Substitutions in a minibinder against a bacterial CBS domain protein

The binder covered a mostly helical surface toward the C-terminal end of its target, a bacterial CBS domain-containing protein. That surface mixed hydrophobic side chains and small alanines with polar and charged groups. All the structures and binding effects described here came from computation, and none was measured.

The target sequence: MPKVRDLMTRRVECIGADETLEVAARRLRDLDVGALPVLAPDGDLAGMLTDRDIVIRGIAEGSDARSERVGAIAARPPVTIDPEATIENAIALMEGRRVRRLPVIQEGRLVGILAQADVARYYATYRVGELIAFISQ

The starting minibinder, 82 residues long: SLFEKVLALVAEAQKNGANPELANALQKAIVRQVGNELGELNDLTDEEFDEYYDENFDDFVFEHPEALDSVIDRVMEVVRAQ

Folding the sequences together gives this model.
Amino acid sequence: MPKVRDLMTRRVECIGADETLEVAARRLRDLDVGALPVLAPDGDLAGMLTDRDIVIRGIAEGSDARSERVGAIAARPPVTIDPEATIENAIALMEGRRVRRLPVIQEGRLVGILAQADVARYYATYRVGELIAFISQ
Amino acid sequence: SLFEKVLALVAEAQKNGANPELANALQKAIVRQVGNELGELNDLTDEEFDEYYDENFDDFVFEHPEALDSVIDRVMEVVRAQ
């Protein structure tokens, strides 16, 4: 069974806590993702921002997307996972915390991001592959 | 039954070897069997299931990894008993 490090995306696209909701929304759109890790000015992972957060916690609360900052509405603390964690642990964490993306942290540093869709697709393909290997013996 | 359809695809793979198309068909049949056992996807036509599968596969598998394992392990048990 693979580990988180085997499935994670190593080049992580992020958004700065001091960037505006408008910039964040455009980046979510342009990258075609539902969530971005939020970095503090020093580069540390400060939280997560979803497109839903922008709508519900920003727009619905009357924020001006051109001036409201990501850091003001981002989810904190971020839900993270270790690169050595099992995929089963990742599934349980995503389901239990109701998140679809997990920043991967190793020794305090952001080293990747794991998406639910990649985990789900891989898991099914892996299990079917085990079955195929089994029936081919 | 749906489980018998899974076993038919397994038998085809045993006889002729698995290719990507057969592997994808087997995966789809297994997911349908999982749905049937959970009581969530009952009474769908083939076309309705195909539309559901295309739109919801990732979410469905993510929500039910243990049910997926159960179906696959039972298929393996049937094959082992042969």
């Amino acid at each position: 069974m693979p580990k988180v490090r085997d499935l994670m995306t190593r080049r992580v696209e992020c958004i700065g806590a001091d960037e505006t909701l408008e910039v964040a929304a455009r980046r979510l759109r342009d990258l075609d993702v539902g969530a971005l890790p939020v970095l503090a000015p020093d580069g540390d992972l400060a939280g997560m921002l979803t497109d839903r957060d922008i709508v519900i916690r920003g727009i619905a609360e009357g924020s001006d997307a051109r001036s409201e900052r990501v850091g003001a509405i981002a989810a904190r603390p971020p839900v993270t996972i270790d690169p050595e964690a099992t995929i089963e642990n990742a599934i349980a964490l995503m389901e239990g915390r109701r998140v679809r993306r997990l920043p991967v942290i190793q020794e305090g540093r952001l080293v990747g991001i794991l998406a639910q869709a990649d985990v789900a697709r891989y898991y099914a393909t892996y299990r079917v592959g085990e079955l195929i290997a089994f029936i081919s013996q | 039954s749906l489980f018998e359809k899974v076993l038919a695809l397994v038998a085809e793979a045993q006889k002729n070897g698995a290719n990507p198309e057969l592997a994808n068909a087997l995966q789809k049949a297994i997911v349908r069997q999982v749905g049937n056992e959970l009581g969530e996807l009952n009474d769908l036509t083939d076309e309705e299931f195909d539309e559901y599968y295309d739109e919801n596969f990732d979410d469905f598998v993510f929500e039910h990894p243990e049910a997926l394992d159960s179906v696959i392990d039972r298929v393996m048990e049937v094959v082992r008993a042969q």

Each mutant was made from the best design so far, which I call the parent sequence, and compared with it. Substitutions are always in the binder, and every residue numbered 91 or higher belongs to the target.

The first mutant, D59W with D69Q, was predicted to be far inferior to the parent sequence at binding the target. In the parent, D59 on helix 3 formed a salt bridge with the target's R100 and a hydrogen bond to Q116. D69 on helix 4 lay against Y123, hydrogen bonded to it and paired with R127. The mutant could not be placed reliably on the target, but removing two negative charges that faced arginines is a plausible cause.

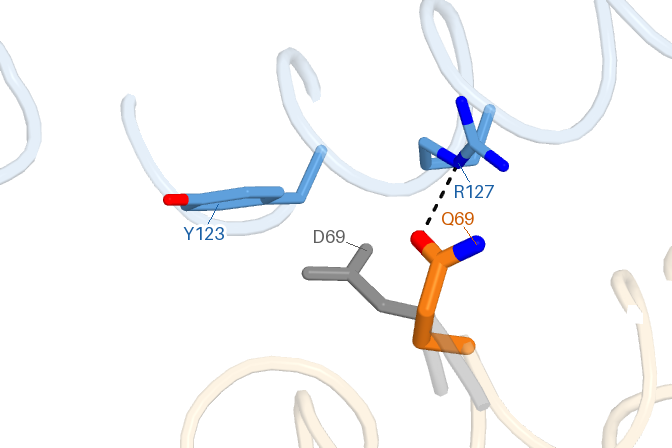
D69Q beside target Y123 and R127, with the old side chain in gray, the new one in orange and target residues in blue. Here and below, any dashes link polar atoms that lie close in one sampled model; the discussion ignores those that don't recur across predictions.

With L68P and V75I, the modelled interaction suffered badly. Both sit in helix 4, where L68 had rested on the target's Y123 and A124, and V75 on L131. No trustworthy complex emerged. Proline within a helix removes a backbone hydrogen bond, so I suspect it more than the conservative isoleucine, though the two were not separated.

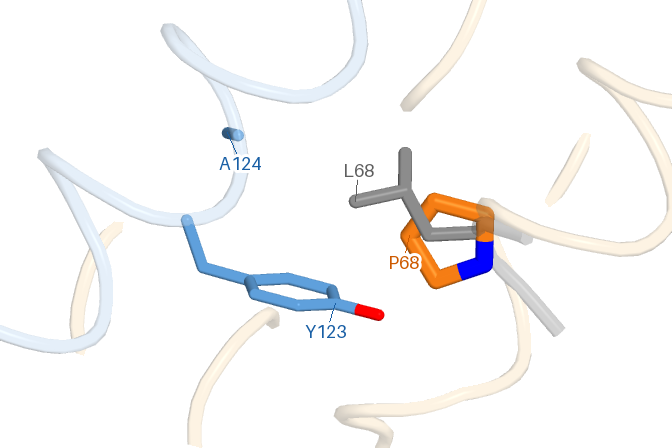
L68P near target Y123 and A124, with the mutant laid onto the earlier design's pose.

The L26Y and D58N mutant may well bind much less tightly than the parent sequence, by prediction. L26 on helix 2 had met the target's L131, while D58 on helix 3 touched A117 and formed a salt bridge with R121. The binding mode was left uncertain. Tyrosine may have been too large for the leucine's place, and asparagine cannot keep an ion pair, but either explanation is only an inference.

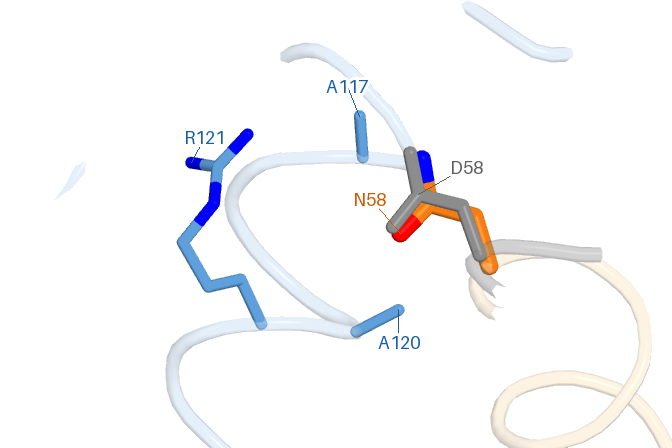
D58N with target A117, A120 and R121.

The short version for Q27K with D73I: likely worse predicted binding. On helix 2, K27 kept the glutamine's contact with the target's V128, added A124 and hydrogen bonded to T125. On helix 4, I73 only grazed R127, where the aspartate had made a salt bridge. The lysine's new contacts may not have paid for that lost charge pair.

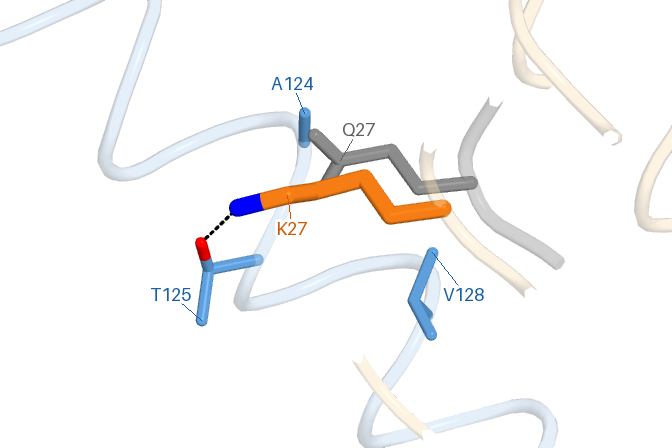
Q27K with target A124, T125 and V128.

Q27V with D69Y presumably made the binder far inferior to the parent sequence, going by the model. No dependable pose was found. Valine has less reach toward the target's V128 than glutamine and is a poorer helix former, and tyrosine cannot replace the charge that D69 offered R127.

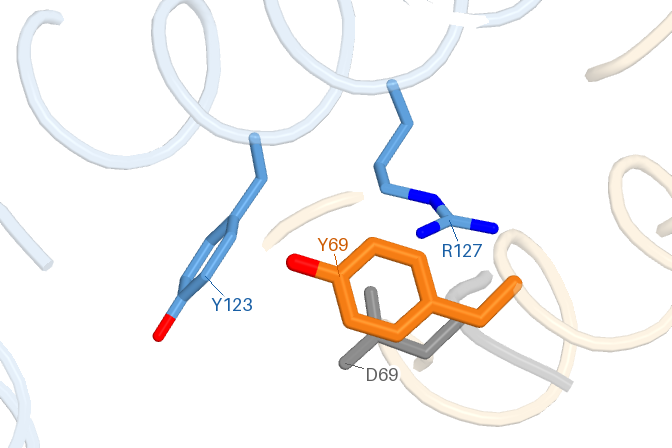
D69Y with target Y123 and R127.

The computed interaction suffered with Q14A and D69M. Shortening Q14 on helix 1 left it almost out of reach of the target's I135. M69 lay against Y123 and R127, but without the aspartate's hydrogen bond or salt bridge. The binder's D73 also lost its bridge to R127, although L26 gained I132. Nonpolar contact seemed a poor replacement for the polar network here.

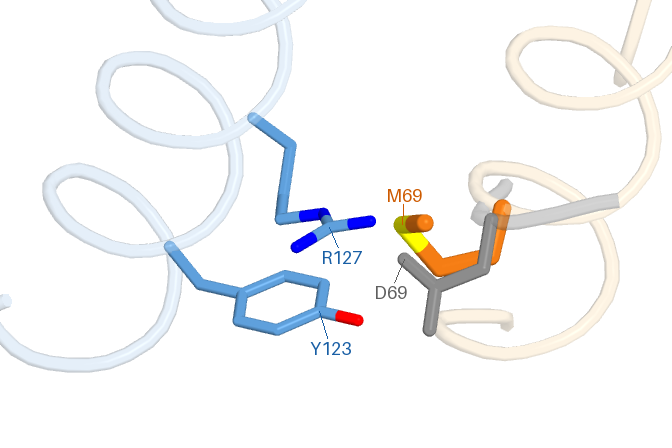
D69M with target Y123 and R127.

Taken together, I30V and F62H were expected to bind far less tightly than the parent sequence. I30 on helix 2 had only brushed the target's V128 and L131, whereas F62 on helix 3 nestled among I91, M94, E95 and Q116. The complex could not be modelled with confidence. Histidine is smaller and more polar than phenylalanine and probably suited that site poorly, though the valine may have disturbed the binder's own core.

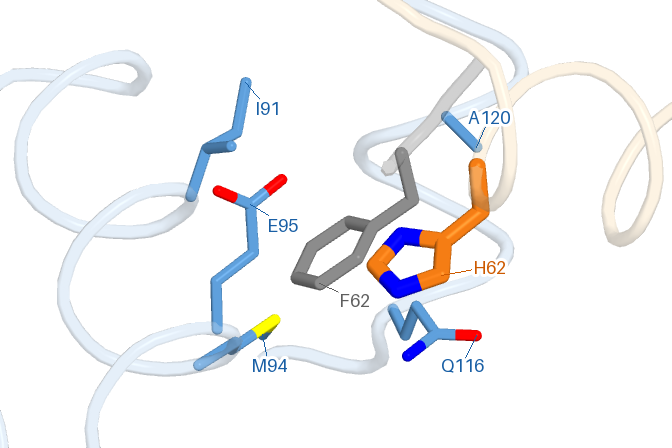
F62H with target I91, M94, E95, Q116 and A120.

For F3R with L68F, the prediction in short was worse binding. Position 3 on helix 1 had no lasting target contact with either side chain. F68 kept the leucine's contact with the target's A124 but not with Y123, and the binder's V61 lost A120. The ring may have fitted poorly in this mutant, or the arginine may have unsettled the binder's fold.

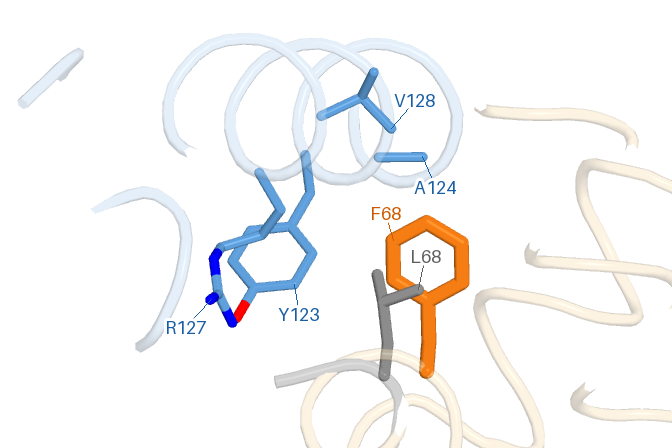
L68F with target Y123, A124, R127 and V128.

Q14M with D58E left the binder about on par with the parent sequence in predicted binding. M14 met the target's I135 as glutamine had, and E58 kept both the A117 contact and the R121 salt bridge while also lying along that arginine. Nearby, the binder's Q27 gained A124 and F62 gained A120, while F57 lost A124, V61 lost A120 and P65 lost Y123. The exchanges seemed to cancel, and the parent was kept.

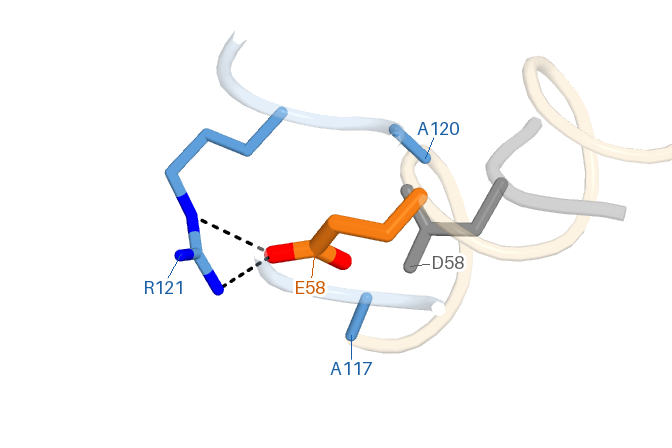
D58E with target A117, A120 and R121.

With P65E and V75H, the predicted interaction suffered. P65 on helix 4 had touched the target's I91 and Y123, and glutamate kept only Y123. H75 still met L131, and the binder's L26 picked up I132. Both substitutions put polar groups against hydrophobic surface, which probably made them costly to bury.

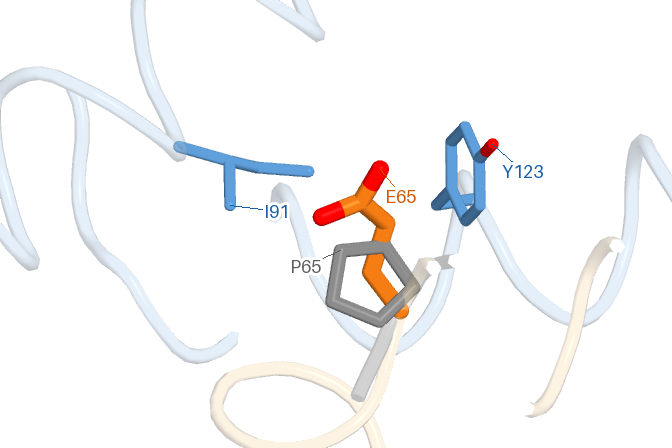
P65E with target I91 and Y123.

The mutant combining F62I and D69Y may well bind far less tightly than the parent sequence, and the calculation gave it no credible placement. It gave up both the ring beside the target's I91 and M94 and the acid beside R127. Isoleucine is hydrophobic but branched, and cannot offer a flat face. D69Y had already appeared in a mutant that fared similarly, so isoleucine's share is unknown.

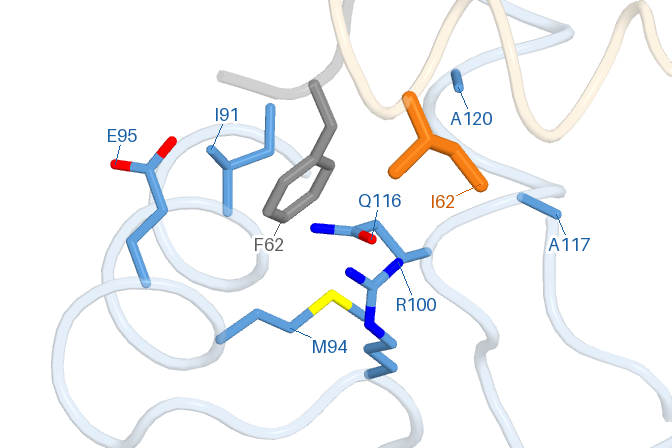
F62I with target I91, M94, E95, R100, Q116, A117 and A120.

A13N with A23M came down to likely worse binding in the model. These alanines, on helices 1 and 2, had been at the fringe, A13 skimming the target's I135 and A23 skimming V128 and I132. Both larger side chains reached I132, while the binder's loop residue A18 lost it. They may simply have displaced an existing contact.

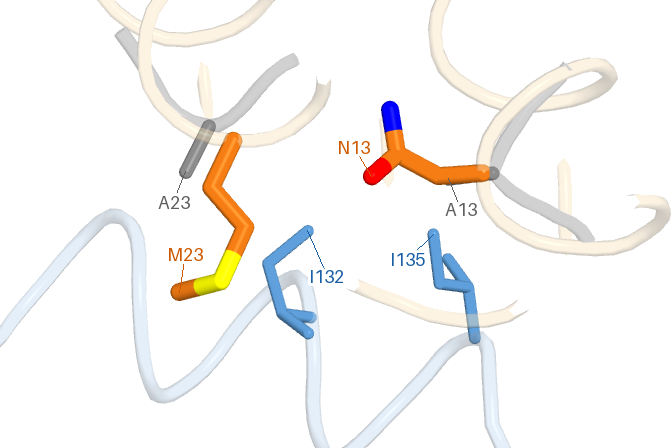
A23M and A13N with target I132 and I135.

A23Y with V61W was predicted to make the binder inferior to the parent sequence. Y23 settled against the target's V128 and I132 and hydrogen bonded to the backbone of T125. On helix 3, W61 added Y123 to the valine's A120 and A124, and L26 gained I132. However, the binder's F57 lost R121, L68 lost Y123, and D69 lost its hydrogen bond to Y123. The added bulk apparently crowded established contacts.

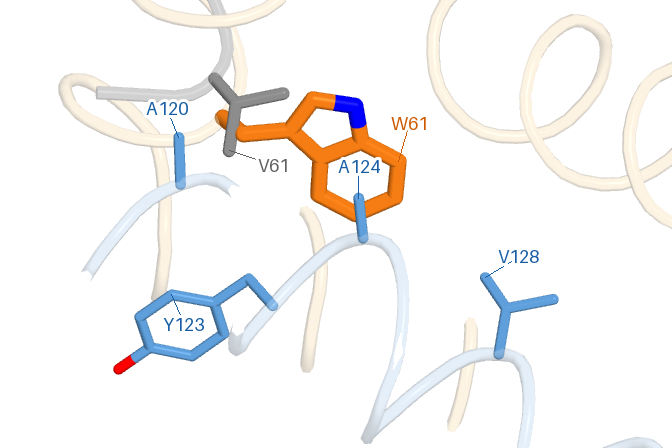
V61W with target A120, Y123, A124 and V128.

The modelled interaction suffered with L26V and D59A. The shorter V26 hardly reached the target's L131, and A59 made no steady contact, so the salt bridge to R100 and the hydrogen bond to Q116 were both gone. Each truncation removed something without replacing it, and either could account for the decline.

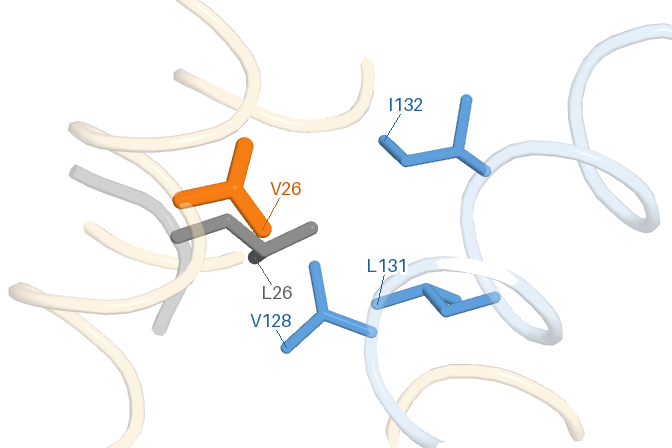
L26V with target V128, L131 and I132.

The D58P and L68F mutant may well bind more tightly than the parent sequence, according to the prediction. P58 kept the target's A117 but gave up the R121 salt bridge, which was evidently dispensable here. F68 spanned Y123, A124 and R127. The binder's F62 gained A120, while F57 lost A124, V61 lost A120 and P65 lost Y123. Proline may have stiffened the local backbone and helped the ring seat itself. Since L68F had fared worse alongside F3R, its value may depend on context, and neither substitution can claim the gain alone. This mutant became the parent sequence.

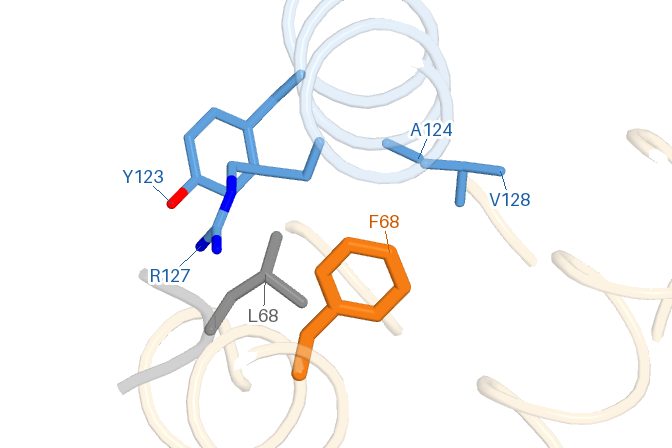
L68F with target Y123, A124, R127 and V128.

The short version for D43G with P65M: likely better predicted binding. Position 43 lies in a loop and had no steady target contact before or after. P65 had no stable contact in this parent either, but methionine reached the target's I91 and Y123, and P58 now touched R121. A flexible hydrophobic side chain filling that gap is the natural inference, although glycine may have helped the loop. Both substitutions were carried into the new parent sequence.

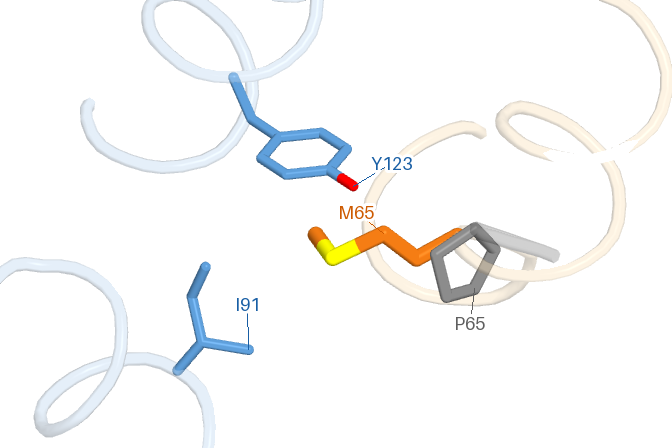
P65M with target I91 and Y123.

D59Y with F68A presumably left the binder far inferior to that parent in computed binding. Y59 lay against the target's R100 and Q116 but made neither the salt bridge nor the hydrogen bond. A68 lost the ring's hold on Y123, A124 and R127. The binder's P58 also slipped off R121 and D69 no longer leaned on Y123. F57 regained A124, which seemed small compensation for losing a polar anchor and a large hydrophobic one together.

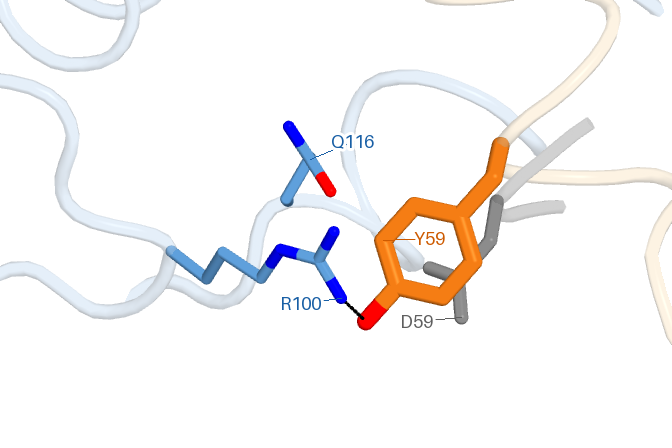
D59Y with target R100 and Q116.

With F62L and M65E, the predicted interaction suffered greatly. L62 touched the target's A120 and Y123 but abandoned I91, M94, E95 and Q116. E65 stayed against Y123 and hydrogen bonded to it, but also left I91. The binder's F57 and V61 gained A124 and P58 gained A120, while Q27 lost A124 and D59 lost its bond to Q116. Uncovering the patch around I91 and M94 was probably the main cost.

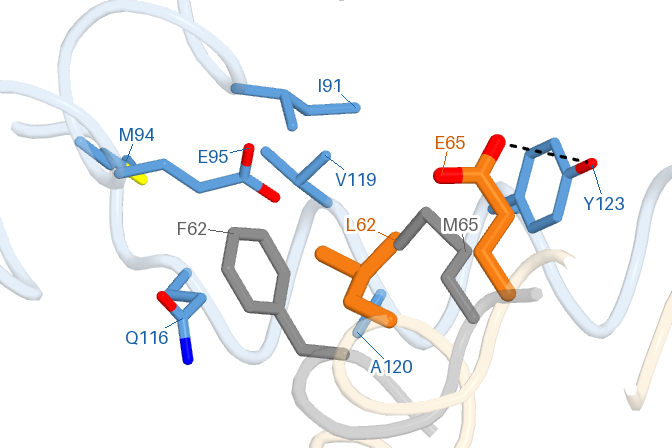
F62L and M65E with target I91, M94, E95, Q116, V119, A120 and Y123.

The best design overall carried D43G, D58P, P65M and L68F. It was predicted to bind far better than the starting design, with a confidently modelled interface.

Its sequence: SLFEKVLALVAEAQKNGANPELANALQKAIVRQVGNELGELNGLTDEEFDEYYDENFPDFVFEHMEAFDSVIDRVMEVVRAQ

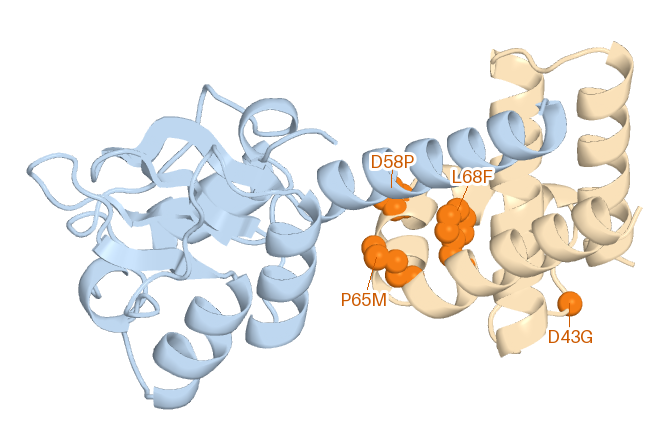
The whole final complex, with the target in pale blue, the binder in pale orange and the side chains that differ from the start as orange spheres.

Because substitutions came in pairs, the preferences at single positions remain inferences. The predictions favored covering the target's I91, M94 and Y123 with well-fitted hydrophobic side chains: phenylalanine at binder position 62, methionine at 65 and, alongside P58, phenylalanine at 68. They also favored aspartate at 59 for the target's R100 and Q116, at 69 for Y123 and R127, and at 73 for R127. The salt bridge to R121 could be given up when position 58 was proline. Farther along, the target's L131, I132, F134 and I135 stayed covered by the binder's V10, A18, L26, V75, M76 and V79, with Q14 and R80 contributing too, though several of these were never varied.

The predictions went against mutants that removed the acids at 59, 69 or 73, replaced F62, put glutamate at 65, or put proline or alanine at 68. They also disfavored mutants with polar H75, a changed L26, or extra bulk at 13, 23 or 61. New contacts were often not enough, and the favored designs added hydrophobic coverage while leaving the polar anchors on R100 and R127 intact.